# Changing an antibody Fv against ribosomal protein uL23

The target was the bacterial large ribosomal subunit protein uL23: MEARDVILRPVVTESSMADIDDKRYTFDVDTRATKTQIKSAIEEIFDVKVIKLNVMNVKGHLKRQGRYSGYTKKRRKAIVTLSADSKEIKLFNEE

The starting Fv, numbered sequentially along each chain, was: VH: EVKLEESGGGLVQPGGSMKLSCVASGFTFSRLYMNWVRQSPEKGLEWVAEIATKARKYGTHYAESVKGRFTISRDDSKSSVYLQMNNLRPEDTGIYYCTRMYFNASDYWGQGTLVTVSA VL: DIVLTQSPASLAVSLGQRATISCRASESLSDSYYIRLNWFQQKPGQPPKLLIYSVDDLESGVPARFSGSGSGTDFSLNIHPMEEDDIAMYFCQQRSGNSYTFGGGTKLEIK

Co-folded model of the target and the binder:
Amino acid sequence: MEARDVILRPVVTESSMADIDDKRYTFDVDTRATKTQIKSAIEEIFDVKVIKLNVMNVKGHLKRQGRYSGYTKKRRKAIVTLSADSKEIKLFNEE
Amino acid sequence: EVKLEESGGGLVQPGGSMKLSCVASGFTFSRLYMNWVRQSPEKGLEWVAEIATKARKYGTHYAESVKGRFTISRDDSKSSVYLQMNNLRPEDTGIYYCTRMYFNASDYWGQGTLVTVSA
Amino acid sequence: DIVLTQSPASLAVSLGQRATISCRASESLSDSYYIRLNWFQQKPGQPPKLLIYSVDDLESGVPARFSGSGSGTDFSLNIHPMEEDDIAMYFCQQRSGNSYTFGGGTKLEIK
């Protein structure tokens, strides 16, 4: 799995943007991706050093009709923490 | 502001050669894959070529219709991507766009440069 | 290569109504949880502009009246309510491995 297939898109929310000050970045990742694949992909794409990686599986949104509910497509998110001396990750094409 | 600016198009006879250029600014050019996509009334939008980053050893991929005739290259120090087109055919006529791949989508396209292959 | 067939080729919709554009793939795109199917808008004299990526995710700055859906071989772009600014050509696009294909396009007009 190529690095660009492992990392789908950066997650940009008020919460994730606040975490950038602490060198933490959140990404949507392929649901089959292992922690090792995610770490390697981020380090390749951004030329950074990841010192901590947390992953979480996020359920899709719930679709309901009474007792007939189900989840749409699930997502896998990764929160990477960079080393203090690592380059920043540019999420928005900022200079 | 992201900008992609193509140049080098024009009129060329069948069998001729032409080199297109695209200059990028406003983003970290060296970190993103770059593509050429062409558009004609007869065939619509057609992907032409892709070039990877330094980390991927600048690997290239081509549409079958241009393989062996076209060469994509990049110069990260000039934030530029190029398309060398050889043995041109009338069916290569179209507007050629430079695009960047922001992860898995062509999120920004240049204005295009017109290539006309005609006797 | 995966062929994308768009329908209709041309569509006229009244202001405020719903426009629906279909994109059908020659083989299933649902082999992974992340389907690489995108939608582009192109106005006369301009390059294509990304509207929707990954089936149903809106690109930044795109109005919420645009939406995408689908799975397997069948995908659609939906515009509701239709506005004058939405007069354009619309293209779907997919990526499979290192190869890309586009749909033939749909011209959207005001009725």

All structures and binding outcomes here are computer predictions, not measurements.

## VH R to N at position 31, R to W at 56 and F to K at 103

Predicted binding by this candidate fell far behind the starting design, and no reliable pose emerged. VH R31 and R56 had formed salt bridges with target D47 and E44, while F103 in CDR-H3 had nestled against target I7, L8, R9, P10 and F46. Removing the bridges or putting a charge in that largely nonpolar patch could each have been costly.

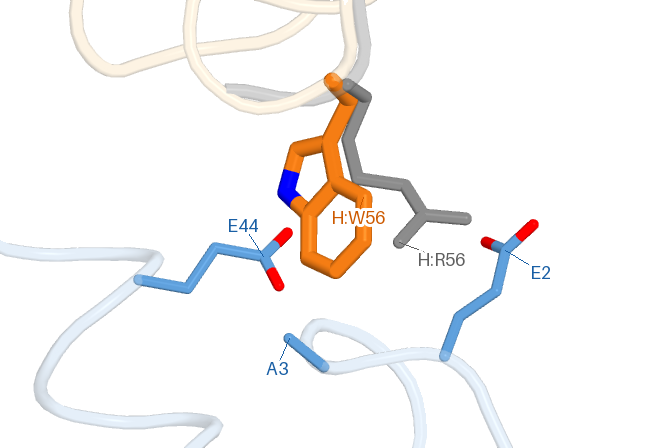
VH R to W at position 56, overlaid on the earlier pose near target E2, A3 and E44, with the old side chain gray, the new one orange and target residues blue. These views use one predicted model apiece and draw its polar contacts as dashes; a bond that most other predictions lack is treated as absent in the text.

## VH F to Y at position 103 and VL R to N at 36

Under these changes, modelled binding was much worse, with no dependable pose. Tyrosine added a hydroxyl at the nonpolar patch, while asparagine removed the charge that had paired VL R36 with target D5. Either might explain the drop.

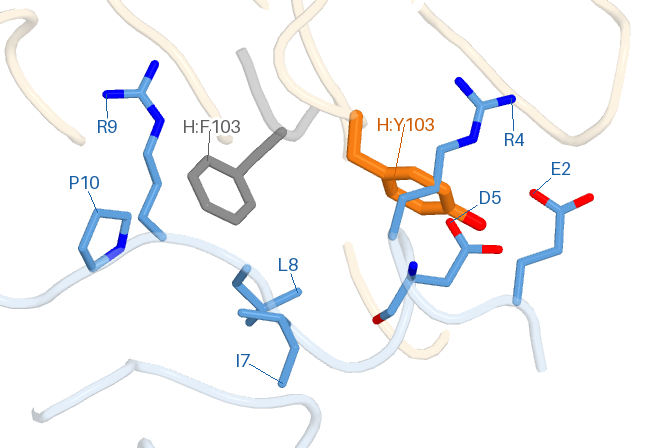
VH F to Y at position 103, overlaid on the earlier pose near target I7, L8, R9 and P10.

## VH F to T at position 27 and VL N to Y at 98

Against the starting design, this candidate won on predicted affinity and became the working design. VL N98 in CDR-L3 had only grazed target E2 and R4, whereas the longer tyrosine lay against E2 and hydrogen-bonded to it. VH position 27 stayed at the fringe near target N93. The new contact may have helped, though neither change was tested alone.

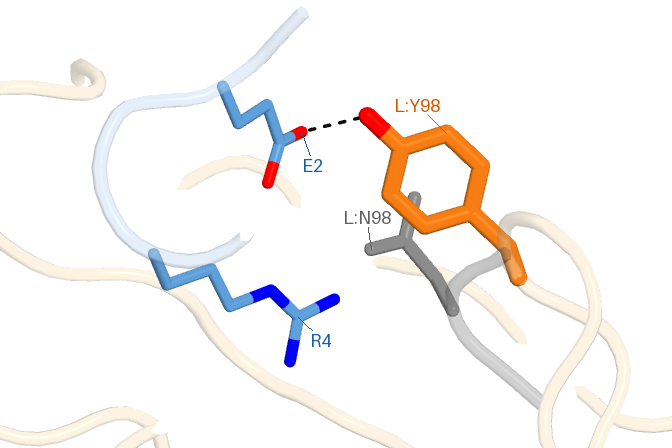
VL N to Y at position 98, with target E2 and R4.

## VH R to S at position 100 and VL G to D at 97

Computed binding trailed the working design badly, and no convincing pose was found. VH R100 had only brushed target N93, and VL G97 target R4, so lost contacts explain little. Both changes may instead have disturbed the shape of their loops.

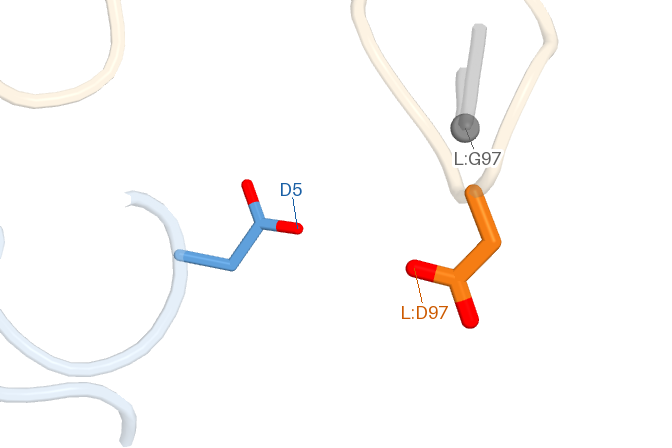
VL G to D at position 97, with target D5.

## VH F to Y at position 103, VL Y to S at 34 and VL R to G at 36

With these changes, predicted binding was far weaker and the pose unresolved. In CDR-L1, Y34 had rested on target L8, T31 and R75, and R36 had hydrogen-bonded to the backbone of target D5. Serine and glycine were probably too small to replace them, and the hydroxyl at VH 103 was again a suspect.

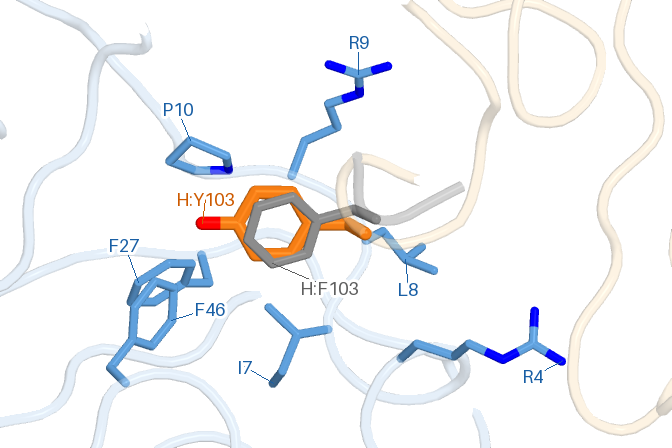
VH F to Y at position 103, with target I7, L8, P10 and F46.

## VH Y to R at position 102 and VL D to S at 57

This candidate lost heavily on modelled affinity and had no trustworthy pose. VH Y102 had leaned on target R9, where another arginine could be repelled. VL D57 in CDR-L2 had made salt bridges with target K73 and R75, which neutral serine cannot form.

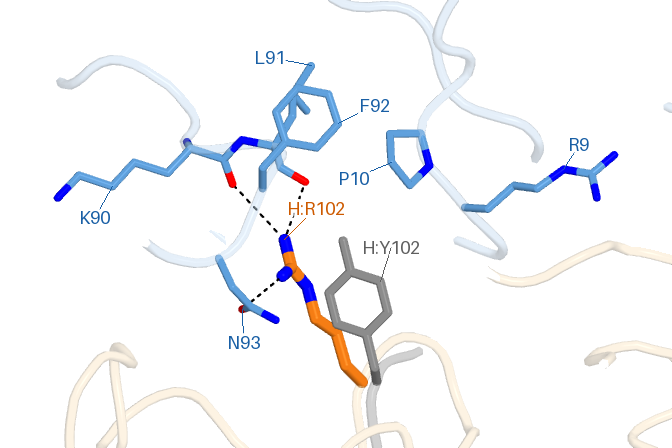
VH Y to R at position 102, with target R9, P10 and L91.

## VH A to D at position 55 and Y to H at 102

Predicted binding fell well short of the working design, again without a settled pose. VH A55 in CDR-H2 had sat against target E44, so aspartate probably brought like charges together. Histidine also offered target R9 a smaller ring than tyrosine had.

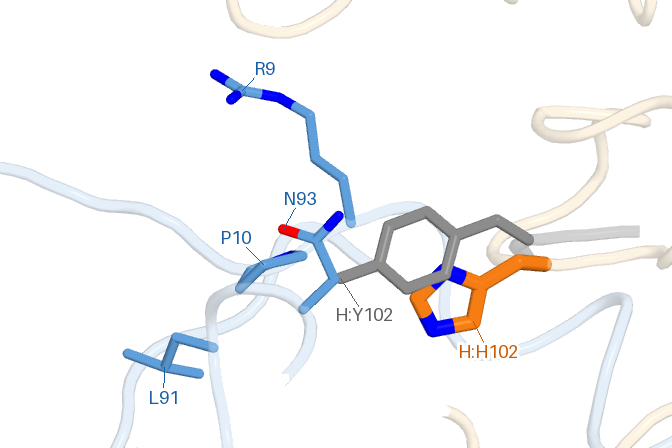
VH Y to H at position 102, with target R9, P10, L91 and N93.

## VH G to R at position 26, VL S to F at 54 and VL S to I at 99

Under these changes, computed binding was better, and all three were carried forward. VL F54 kept serine's backbone hydrogen bond to target K73 and added a ring against target L8, a natural nonpolar partner. VH R26 only skimmed the target's C-terminal tail, and VL I99 made no lasting contact.

Elsewhere, VH N104 gained a hydrogen bond to the target L8 backbone and VL Y33 engaged target K73 and K74, while VL R36 lost its bond to the D5 backbone. F54 was the likeliest contributor, although it was not isolated.

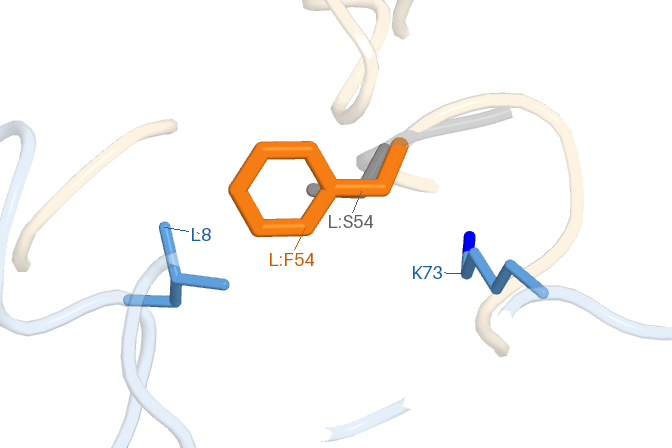
VL S to F at position 54, with target L8 and K73.

## VL R to N at position 36 and Y to W at 53

Against the new working design, this candidate lost on predicted affinity. VL N36 no longer held the target, giving up the salt bridge to D5, while the framework tryptophan covered target R9 as tyrosine had. That suggests the missing bridge mattered, though VH contacts with target E2, L8 and N93 also disappeared.

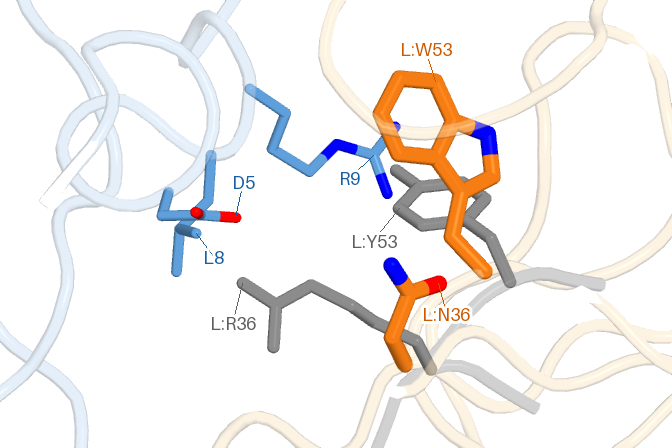
VL Y to W at position 53 and R to N at 36, with target D5, L8 and R9.

## VH Y to Q at position 33 and VL R to Q at 95

Modelled binding lagged far behind the working design, and no credible pose remained. VH Y33 and VL R95 had both pressed against target R4, and R95 had also paired with target D5. Glutamine removed a positive charge beside R4, but that apparently could not make up for losing the ring and the salt bridge.

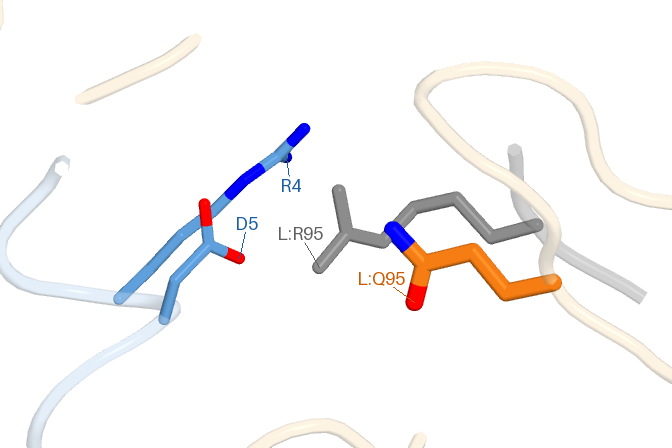
VL R to Q at position 95, with target R4 and D5.

## VH A to N at position 105 and VL F to D at 54

With this pair, predicted binding was worse. VL D54 kept the backbone bond to target K73 but lost contact with L8, a poor partner for a charged group. VH position 105 remained marginal beside target R9, and VH N104 lost its bond to the L8 backbone. Uncovering L8 was a plausible cause.

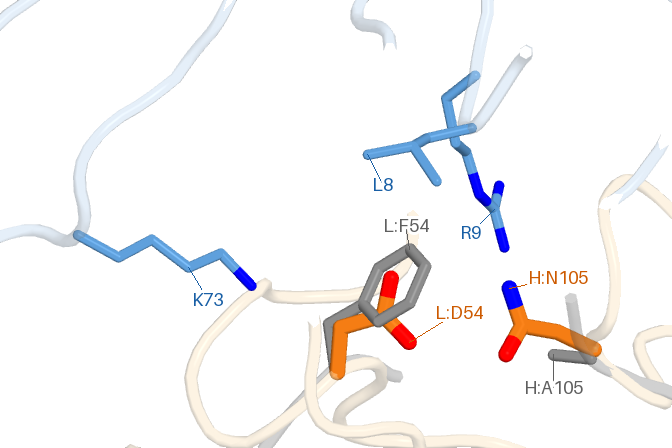
VL F to D at position 54 and VH A to N at 105, with target L8, R9 and K73.

## VH R to F at position 31 and VL Y to N at 98

This candidate beat the working design on computed affinity and replaced it. VH R31 in CDR-H1 had touched target F46 while sitting near the like-charged K87. Phenylalanine removed that likely repulsion and settled against target I45 and F46, and nearby VH T28 gained a hydrogen bond to the target K90 backbone.

VL position 98 returned to asparagine, trading contact with target E2 for a hydrogen bond to R4. Tyrosine there was evidently not essential.

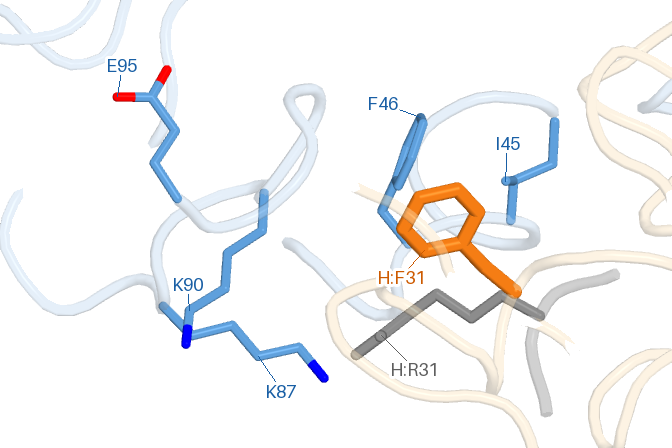
VH R to F at position 31, with target I45, F46, K87 and K90.

## VH M to E at position 101, VH A to E at 105 and VL D to E at 31

Predicted binding trailed that of the working design. VH M101 and A105 had lain just at the edge of target R4 and R9, yet neither glutamate formed a salt bridge. VH Y102, between them, lost its packing on target R9 and P10, hinting at a disturbed CDR-H3. VL position 31 stayed peripheral to target R32.

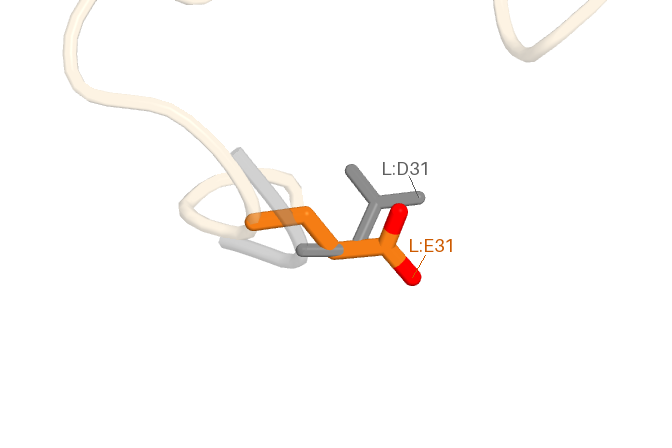
VL D to E at position 31, with no target residue close enough to draw.

## VH M to E at position 101 and A to E at 105

Under these two changes alone, modelled binding was still worse, so the previous loss had not required the VL change. Again neither glutamate paired with an arginine, VH Y102 came away from target R9 and P10, and VH T28 lost its bond to target K90. A nearby opposite charge did not guarantee a salt bridge.

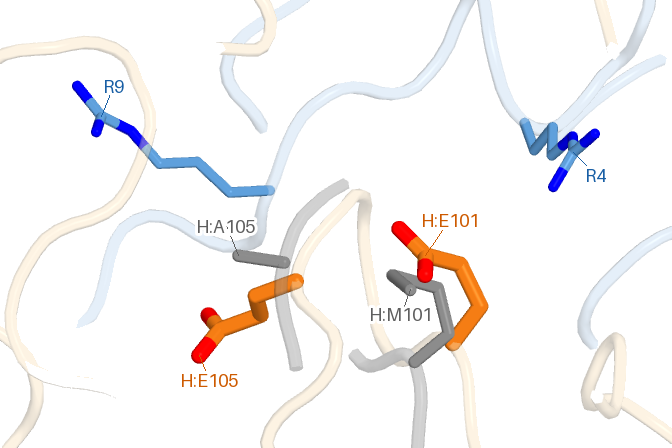
VH M to E at position 101 and A to E at 105, with target R4 and R9.

## VH M to E at position 101 and VL F to S at 54

Against the working design, this candidate came second on predicted affinity. VH E101 found no steady partner. VL S54 retained the backbone bond to target K73 but left L8, and VL Y33 and Y34 lost some packing around target T31, K73 and K74. The ring may have helped seat the light chain, though the glutamate could share the blame.

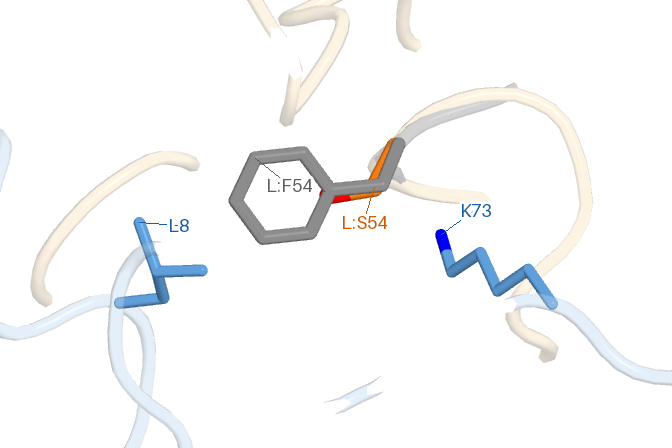
VL F to S at position 54, with target L8 and K73.

## VH M to E at position 101, VL D to E at 31 and VL F to S at 54

Computed binding again fell below the working design. Neither glutamate engaged the target, VL S54 again missed target L8, and VL Y34 lost its packing on target K73. The longer acid at VL 31 brought no rescue.

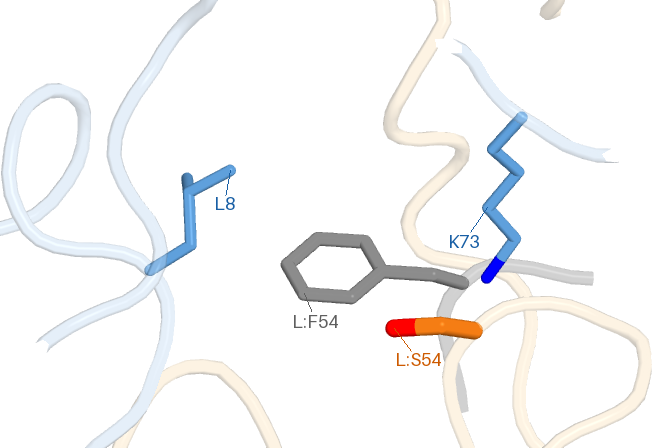
VL F to S at position 54, beside target L8 and K73.

## VH Y to L at position 102 and F to H at 103

With these changes, predicted binding was far worse. VH Y102 had covered target R9 and P10 and hydrogen-bonded to the L91 backbone; leucine kept none of that. The more polar H103 lay against target R9, leaving the I7, P10 and F46 patch that phenylalanine had occupied. Together they seem to have loosened the hold of CDR-H3.

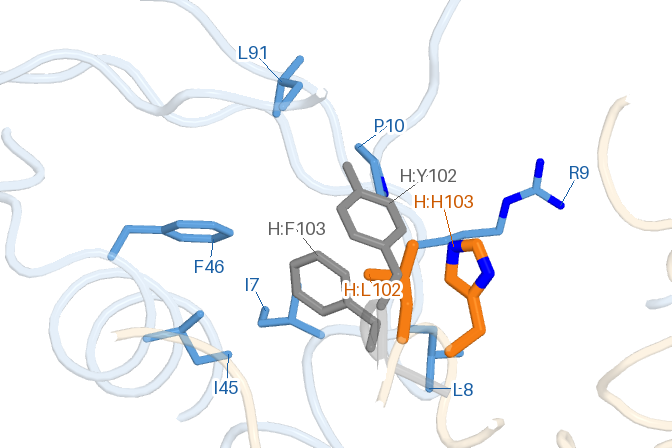
VH F to H at position 103 and Y to L at 102, with target I7, R9, P10, F46 and L91.

## VH F to N at position 31 and A to G at 55

This candidate roughly tied on modelled affinity, and the working design stayed. VH N31 lost target I45 but kept F46 and hydrogen-bonded to the K90 backbone. VH G55 withdrew from target E44, while VH T53 and R56 picked up contacts around E44 and I45. These trades may have balanced, suggesting that position 31 did not strictly need a ring.

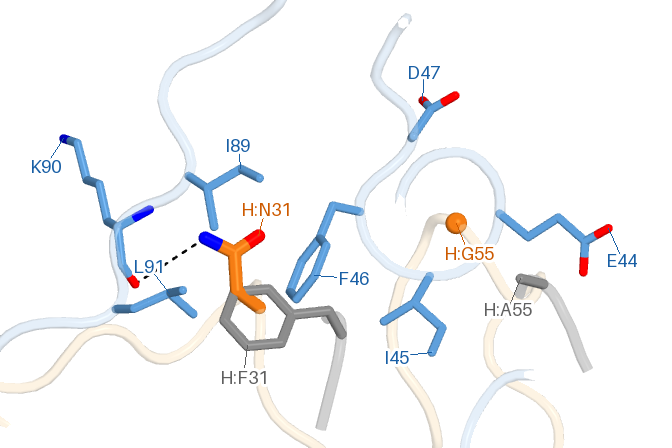
VH F to N at position 31 and A to G at 55, with target E44, I45, F46 and K90.

## The final design

The best design overall had this sequence: VH: EVKLEESGGGLVQPGGSMKLSCVASRTTFSFLYMNWVRQSPEKGLEWVAEIATKARKYGTHYAESVKGRFTISRDDSKSSVYLQMNNLRPEDTGIYYCTRMYFNASDYWGQGTLVTVSA VL: DIVLTQSPASLAVSLGQRATISCRASESLSDSYYIRLNWFQQKPGQPPKLLIYFVDDLESGVPARFSGSGSGTDFSLNIHPMEEDDIAMYFCQQRSGNIYTFGGGTKLEIK

It carried VH G to R at position 26, F to T at 27 and R to F at 31, plus VL S to F at 54 and S to I at 99. Its predicted binding was far better than the starting design's, with moderate confidence in the interface.

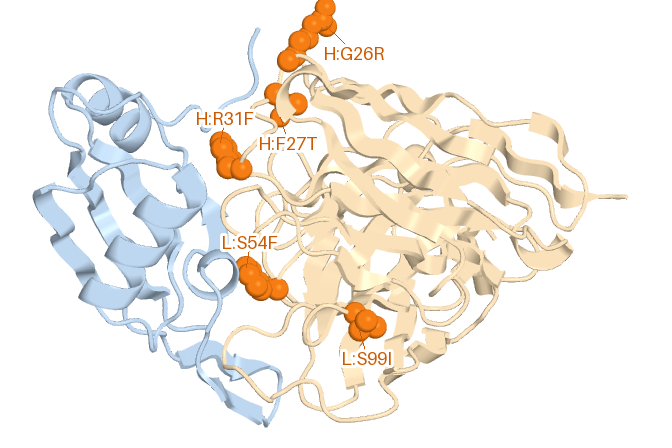
The final complex, with the target pale blue, the binder pale orange and side chains that differ from the start as orange spheres.

## What uL23 wants from a binder

Because changes always came in groups, these preferences are inferences. The predictions favor aromatic side chains at the center: VH F103 on target I7, P10 and F46, VH Y102 on R9 and P10, and VL F54 and Y34 on L8. VH 31, beside target F46, appears to suit a neutral residue, either F or N.

Around that center, they favor matched charges. VL R36 and R95 meet target D5, VH R56 meets E2 and E44, VL D56 and D57 face K73 and R75, and VL E59 meets R9. Target R4 is held by the ring of VH Y33, the acid VH E50 and hydrogen bonds from VL N98 and Y100.

The predictions argue against replacing VH Y102 or F103, even with similar rings, and against removing the arginines at target D5. They also disfavor small polar residues at VL 54, an acid at VH 55 beside target E44, and glutamates at VH 101 and 105 that find no partner.